The target is a pentapeptide repeat-containing protein from Gammaproteobacteria.

Target sequence: SDLAGGDFRGLDLRLLDAARVDFSDAYFRGADLRGVDLREARLEGASLAHAQISGTYFPLRLAPDEIRMSVNFGTRLRYLPEP

Starting binder, the first template: SEEVLKEIEETLDKIDKVQKKRGDEKLAKLLKELKFYIKKFVETKDKEVKEIALDIFEEISTEIYNNWREIPEMMKLLKELKDAVDELDAEFNN

A model of the two together, with the target as the first chain:
Amino acid sequence: SDLAGGDFRGLDLRLLDAARVDFSDAYFRGADLRGVDLREARLEGASLAHAQISGTYFPLRLAPDEIRMSVNFGTRLRYLPEP
Amino acid sequence: SEEVLKEIEETLDKIDKVQKKRGDEKLAKLLKELKFYIKKFVETKDKEVKEIALDIFEEISTEIYNNWREIPEMMKLLKELKDAVDELDAEFNN
Repeated sequence: SDLAGGDFRGLDLRLLDAARVDFSDAYFRGADLRGVDLREARLEGASLAHAQISGTYFPLRLAPDEIRMSVNFGTRLRYLPEP
Repeated sequence: SEEVLKEIEETLDKIDKVQKKRGDEKLAKLLKELKFYIKKFVETKDKEVKEIALDIFEEISTEIYNNWREIPEMMKLLKELKDAVDELDAEFNN
């Protein structure tokens, strides 16, 4: 699905099936993403400010520092370059 | 609330002073917008105004992290801004 730019702030997303969903530039401020598998989702430009991410699986191209900055400051996620 | 507002405004002014050394028009605009919407939130207590302010803070954070992270003073000021914004947010929720 294409949910680019979507507003998911404050939502309980724990039952979300995120496989192959495009969340580019989406807003997740305060969302509950615990246990969600985002490895096959697109997250470039998404913001995770104060999201609950315990047990959340992220795409391998997102460096841990990008995720940490986004959760703490709401910075927009950037992918590592493809080899 | 007014004390935290002053902290936010002072921190924004300091960030603006630093960005002027190099010139970052996007950041300068975002700083003015956050100052406006934080003041509006304190005056109105409107949840939608708070959400706009928080969106702007996230854009400021993105701009600083992307283009200013090598400047330790700027990262320190961003941390100060985050702490004050979080404090204001917590006051509203309590």

Everything below, structures and outcomes alike, is computed; no binding has been measured in an assay.

## Variant 1: E51->S/S61->H

Both edits sit on the binder's helix 3. In the template, E51 forms a salt bridge with target R29, and its backbone also hydrogen-bonds to that residue. S61 packs against target F73 and hydrogen-bonds to its backbone. The edits replace an acid with a small neutral side chain, and a small side chain with a bulky ring.

I'd call E51->S/S61->H a clear loser for binding the target, as a prediction. The template stays as it was. The model doesn't place this variant reliably, so its new contacts can't be read. Serine has no charge to offer R29, and histidine is much larger than serine; either could contribute, and the pair doesn't separate them.

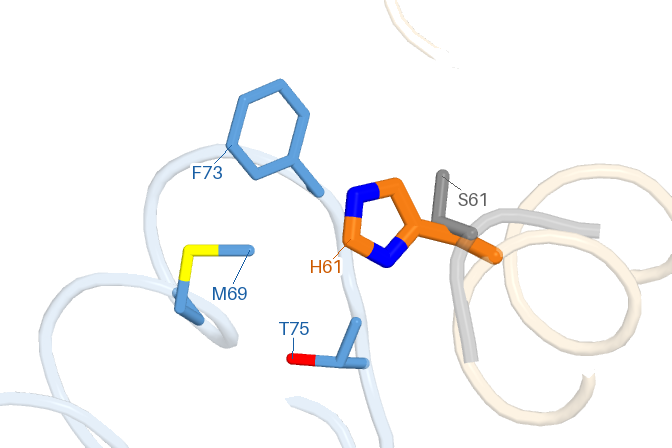
Binder edit S61->H, with the old side chain in gray, the new one in orange and target residues M69, F73 and T75 in blue. These views use one predicted model apiece and draw its polar contacts as dashes; the text follows the consensus of the predictions, so the two can differ.

## Variant 2: E58->N

E58 lies mid-helix 3, where it touches several target residues at once. It packs against R29, A49 and G74, forms a salt bridge with R29 and hydrogen-bonds to S47. Asparagine is shorter and carries no charge.

Applied to this binder, E58->N is predicted to be detrimental to binding the target, so the template is unchanged. N58 keeps only the packing on target G74. Nearby, binder residues E51 and D55 lose their salt bridges with R29, and T62 no longer packs on R76. New packing by binder E59 on R76 and K79 on F73 doesn't appear to compensate. The likely reason is the loss of negative charge facing R29.

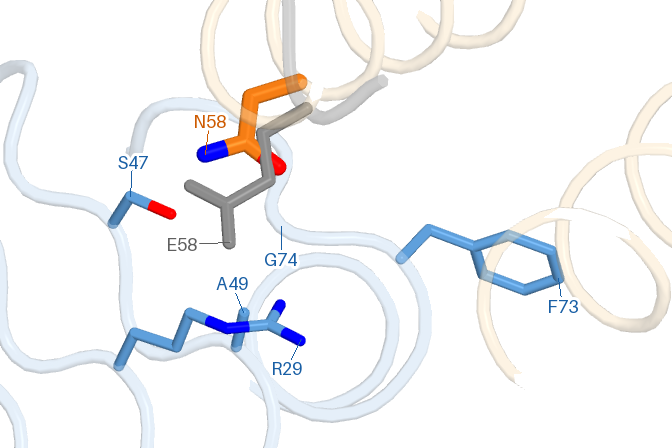
Binder edit E58->N beside target residues R29, S47, A49, F73 and G74.

## Variant 3: E51->D

This edit returns to E51, with its salt bridge and backbone hydrogen bond to target R29. Aspartate keeps the negative charge on a side chain one carbon shorter.

When E51->D is introduced into the template, predicted binding is left essentially unchanged, and the edit is not carried forward. D51 still forms the salt bridge with R29, though the backbone hydrogen bond is no longer seen. Keeping the charge is probably what makes this swap tolerable.

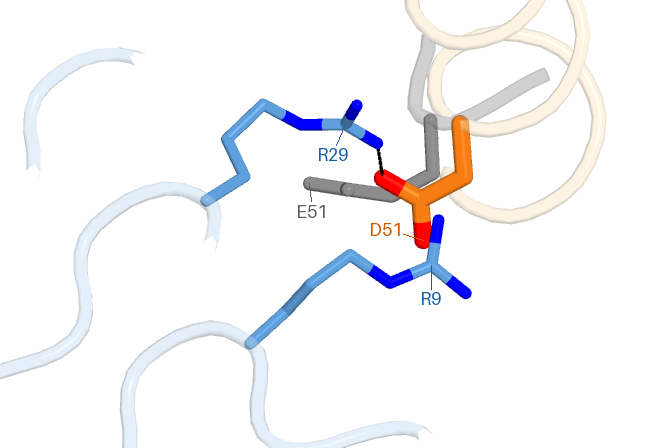
Binder edit E51->D near target residues R9 and R29.

## Variant 4: K17->E

K17 is on the binder's helix 1 and has no steady contact with the target. The edit reverses its charge from positive to negative.

I'd call K17->E neutral for binding the target, going by the prediction; the template stays. E17 makes no steady contact either. A surface position this far from the interface would be expected to have little direct influence.

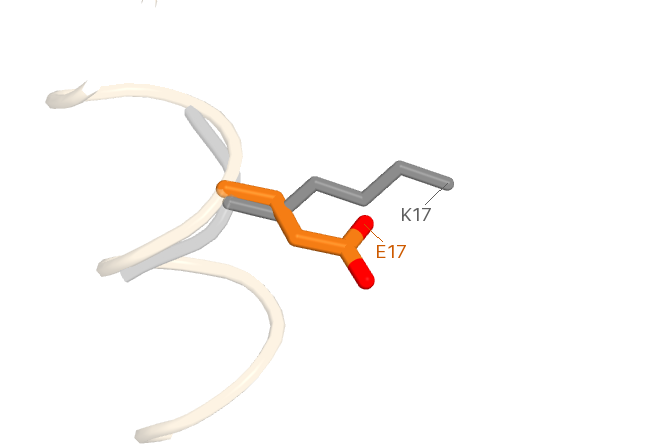
Binder edit K17->E, with no target residue close enough to be drawn.

## Variant 5: E51->M/T62->I

E51 again gives up its charge, this time to a longer, greasy side chain. Further along helix 3, T62 packs on target R76 and hydrogen-bonds to that residue's backbone through its side chain. Isoleucine is nonpolar and can't make that bond.

Applied to this binder, E51->M/T62->I is predicted to be strongly detrimental to binding the target. The template is kept. No trustworthy placement comes out of the model, so the replacement contacts are unknown. Both edits remove polar groups that had partners on the target, which probably matters, but their shares can't be divided here.

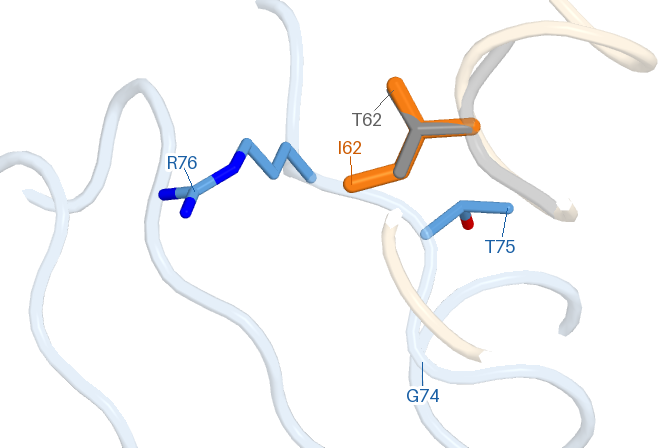
Binder edit T62->I, laid onto the earlier design's pose, with target residues G74, T75 and R76.

## Variant 6: L54->Q/T62->Q

L54, on helix 3, packs against target R29. T62 has the packing and hydrogen bond to R76 described above. Both become glutamine, which is polar and, at position 62, considerably longer than threonine.

When L54->Q/T62->Q is introduced into the template, predicted binding is weakened, and the template stands. The edited residues hold on to much of what they had: Q54 still packs on R29, and Q62 still hydrogen-bonds to the backbone of R76, though it now packs on T75. The losses are at neighboring binder residues: E58 to S47, E59 to R76 and N66 to R78. The larger side chain at 62 may disturb its surroundings, but the paired edits leave that uncertain.

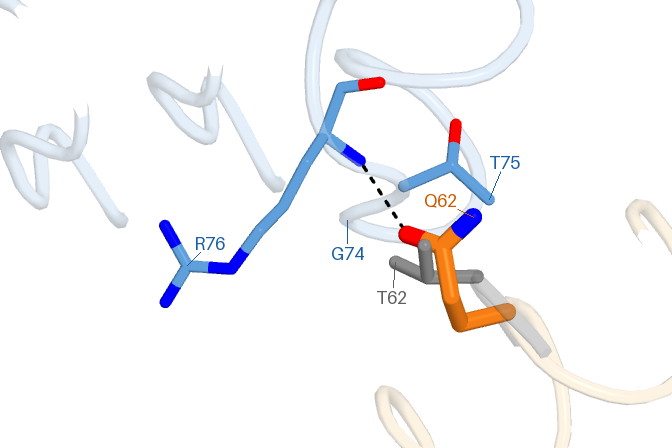
Binder edit T62->Q beside target residues G74, T75 and R76.

## Variant 7: E58->R

E58, with its salt bridge to target R29, hydrogen bond to S47 and packing on R29, A49 and G74, now becomes a long, positively charged arginine.

I'd call E58->R a loser for binding the target, on the model's evidence, and the template doesn't change. R58 packs on target Y27, S47 and R76, so it doesn't lack contacts, but it sits close to the like charge of R76. Binder E51 and D55 both lose their salt bridges with R29. E51 packs on R9 instead, the backbone of L54 hydrogen-bonds to Y27, and K79 packs on F73. Putting positive charge among the target's arginines is the probable fault.

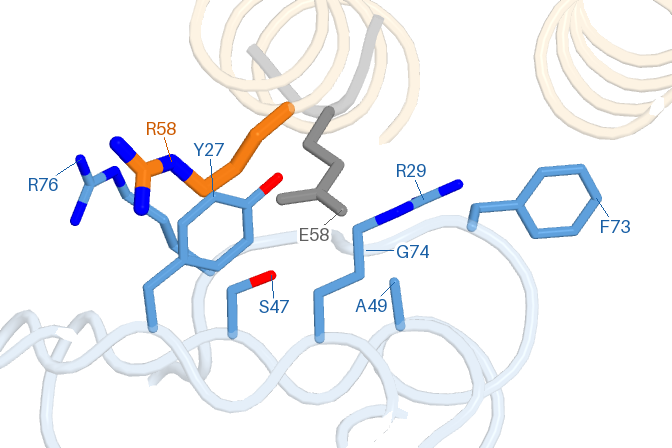
Binder edit E58->R near target residues Y27, R29, S47, A49, F73, G74 and R76.

## Variant 8: T62->V

Here T62 is edited alone. Valine is close to threonine in size and shape but lacks the hydroxyl that hydrogen-bonds to the backbone of target R76.

Applied to this binder, T62->V is predicted to be severely detrimental to binding the target; the template remains in place. The modelled pose is too uncertain to show what V62 touches. Since size barely changes, the missing hydroxyl is the natural suspect.

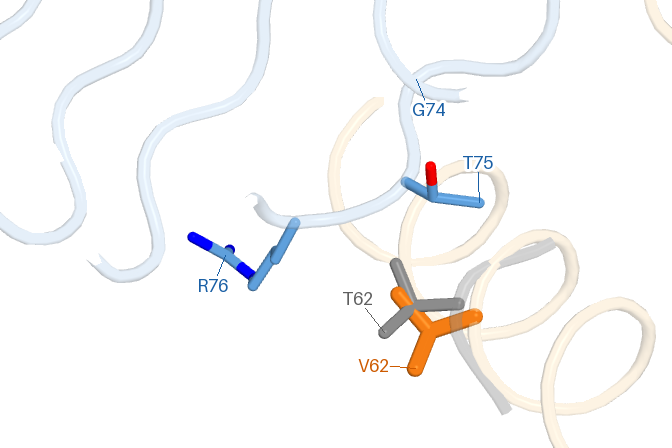
Binder edit T62->V with target residues G74, T75 and R76.

## Variant 9: S61->M

S61 packs on target F73 and hydrogen-bonds to its backbone. Methionine is larger and nonpolar, which offers more surface to the aromatic ring but no side-chain hydrogen bond.

When S61->M is introduced into the template, binding to the target is predicted to be weakened, and the edit is dropped. M61 does pack on F73, but the hydrogen bond is gone. Greasy contact alone doesn't seem to make up for it.

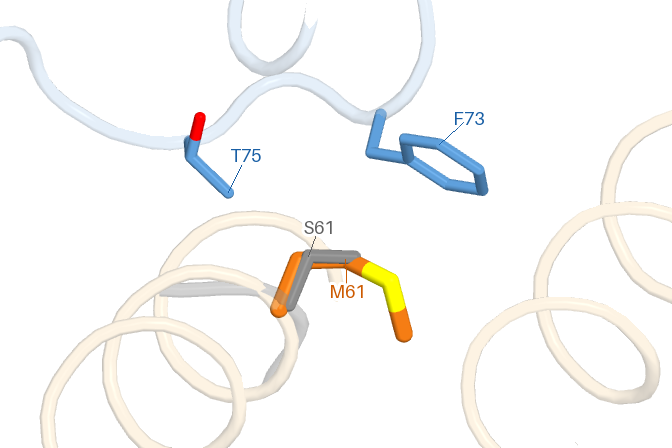
Binder edit S61->M next to target residues F73 and T75.

## Variant 10: E58->M/K82->I

E58 loses its charge to methionine. On helix 4, K82, which packs on target N72 and F73, becomes isoleucine, shorter and uncharged.

I'd call E58->M/K82->I a heavy loser for binding the target, in predicted terms. The template carries on unedited. The interface can't be read with any confidence. Losing the acid that faces R29 fits the result, but K82->I may also contribute.

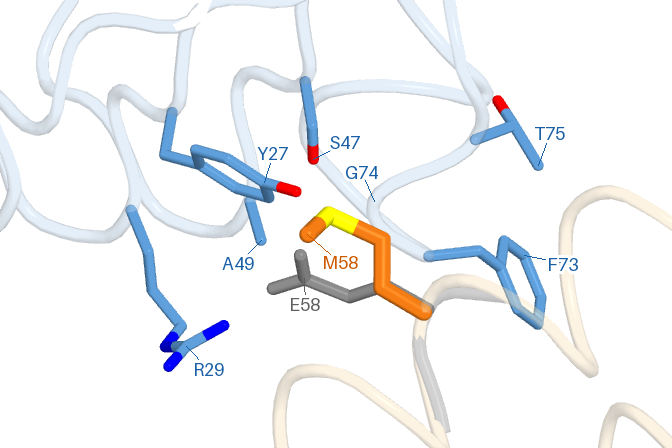
Binder edit E58->M, laid onto the earlier design's pose, with target residues Y27, R29, S47, A49, F73, G74 and T75.

## Variant 11: K79->Q/L88->F

Both edits are on helix 4. K79 makes only marginal contact with target F73, and L88 has no steady contact with the target. One edit removes a positive charge; the other swaps an aliphatic side chain for an aromatic one.

Applied to this binder, K79->Q/L88->F is predicted to be beneficial for binding the target. Both edits are carried forward into a new template. The contacts don't explain the gain: Q79 still only grazes F73, and F88 has no steady target contact. Nor can the credit be assigned to either edit.

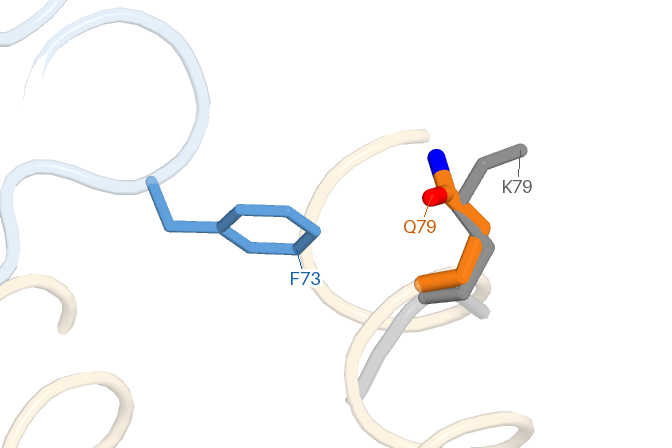
Binder edit K79->Q near target residue F73.

## Variant 12: D55->E/S61->N

On helix 3, D55 forms salt bridges with target R9 and R29, while S61 has its packing and backbone hydrogen bond at F73. Glutamate keeps the charge of D55 on a longer side chain; asparagine is polar but bigger than serine.

When D55->E/S61->N is introduced into the template, predicted binding is greatly weakened, so the template from the previous variant stays. N61 retains both contacts with F73. E55, however, packs on target Y27 and loses both arginines. Binder E51 also loses its contacts with R29, and F57 its packing on F73, while D89 gains a salt bridge with R29. The longer acid at 55 seems the likelier problem, though the pairing leaves doubt.

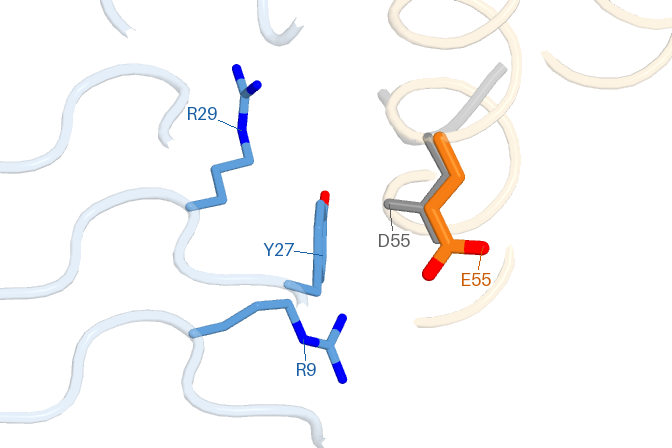
Binder edit D55->E with target residues R9, Y27 and R29.

## Variant 13: K47->E/N66->D

K47, on helix 3, has no steady target contact. N66, near the end of the same helix, packs on target R78 and hydrogen-bonds to it. Both edits make the binder more negative.

I'd call K47->E/N66->D a loser for binding the target, as far as the prediction goes, and the template is unchanged. D66 still packs on R78 and adds a salt bridge with it, while E47 remains without a steady contact. The visible contacts don't account for the weakening.

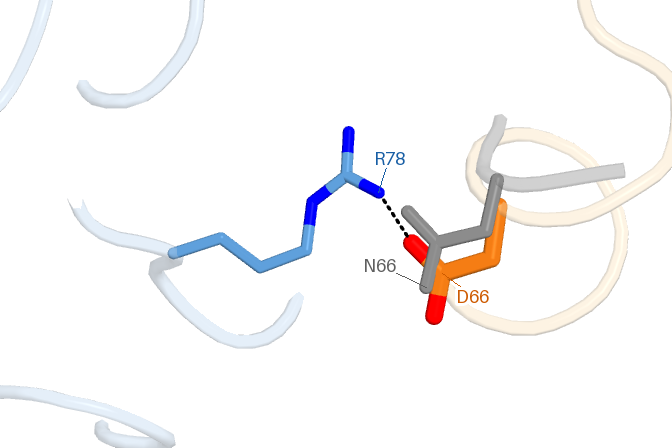
Binder edit N66->D beside target residue R78.

## Variant 14: S61->V

S61 is edited alone again, to a branched, nonpolar side chain that can't hydrogen-bond to the backbone of target F73.

Applied to this binder, S61->V is predicted to be highly detrimental to binding the target, and the template holds. The model gives no dependable view of V61's contacts. Loss of the serine hydroxyl is a reasonable explanation.

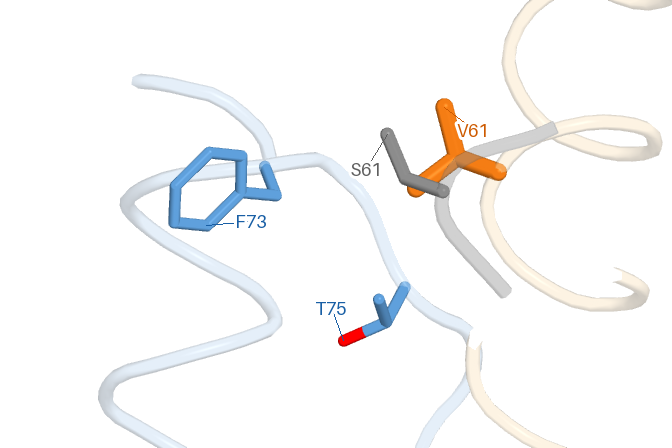
Binder edit S61->V near target residues F73 and T75.

## Variant 15: Y65->W

Y65, toward the end of helix 3, hydrogen-bonds to target E66 and packs on E66, M69 and T75. Tryptophan is a larger aromatic that can still hydrogen-bond.

When Y65->W is introduced into the template, binding to the target is predicted to improve, and W65 joins the template. It keeps the hydrogen bond to E66 and the packing on M69 and T75. Binder R69 also gains a salt bridge with E66. The broader aromatic surface, with its polar group retained, probably suits this patch.

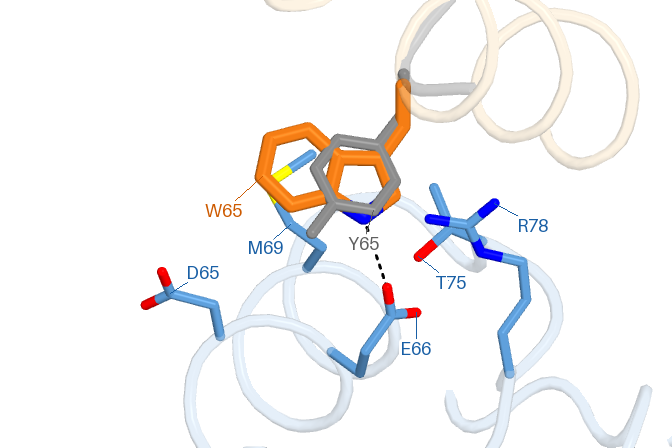
Binder edit Y65->W with target residues D65, E66, M69, T75 and R78.

## Variant 16: W65->G

The same position now goes from tryptophan, with its hydrogen bond to target E66 and packing on M69 and T75, to glycine, which has no side chain.

I'd call W65->G a severe loser for binding the target, by prediction, and W65 stays. G65 only brushes target M69 and R78. Binder R69 shifts to a salt bridge with D65 and packs on M69, and Q79 packs on F73, but F57 loses its packing on F73. Removing the large aromatic side chain is the likely cause.

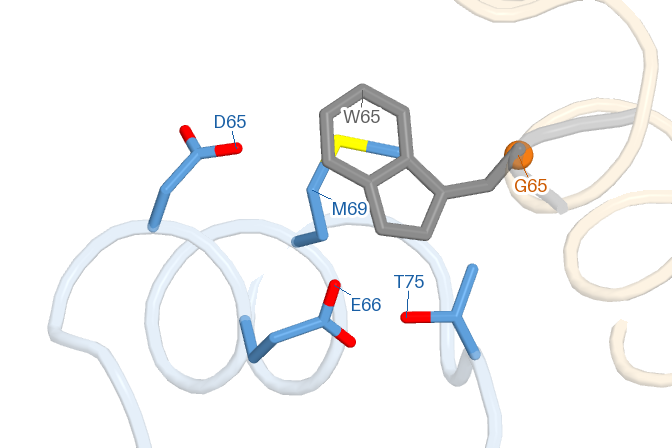
Binder edit W65->G beside target residues D65, E66, M69 and T75.

## The design that stands

The overall best is the template carrying K79->Q, L88->F and Y65->W, predicted to bind better than the starting binder.

Final binder: SEEVLKEIEETLDKIDKVQKKRGDEKLAKLLKELKFYIKKFVETKDKEVKEIALDIFEEISTEIWNNWREIPEMMKLLQELKDAVDEFDAEFNN

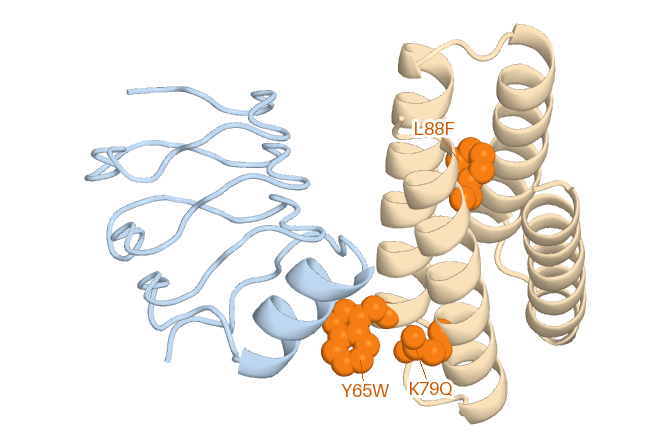
The whole final complex, target in pale blue and binder in pale orange, with the side chains that differ from the start as orange spheres.

## What this target wants from a binder

The predictions favor a helix 3 that carries most of the interface. Its first half should present acids to target R9 and R29. At 51, aspartate does about as well as glutamate, while both uncharged replacements fail in pairs. At 58, keep glutamate: asparagine and arginine each weaken predicted binding alone. At 55, keep aspartate, with some doubt, since glutamate was tried only alongside another edit.

Positions 61 and 62 want small side chains with a hydroxyl, serine and threonine, reaching the backbone of F73 and R76. Valine is strongly disfavored at either, and methionine at 61 also costs binding. Position 65 wants a large aromatic that can hydrogen-bond to E66, with tryptophan favored over tyrosine and glycine to be avoided. Leave N66 alone for now, since its only edit came with K47->E.

On helix 4, L78 and K82 pack around F73. Q79 and F88 are worth keeping together, for reasons the contacts don't reveal. Above all, avoid trading the acids that face R29 for neutral or positive side chains, or the hydroxyls at 61 and 62 for grease.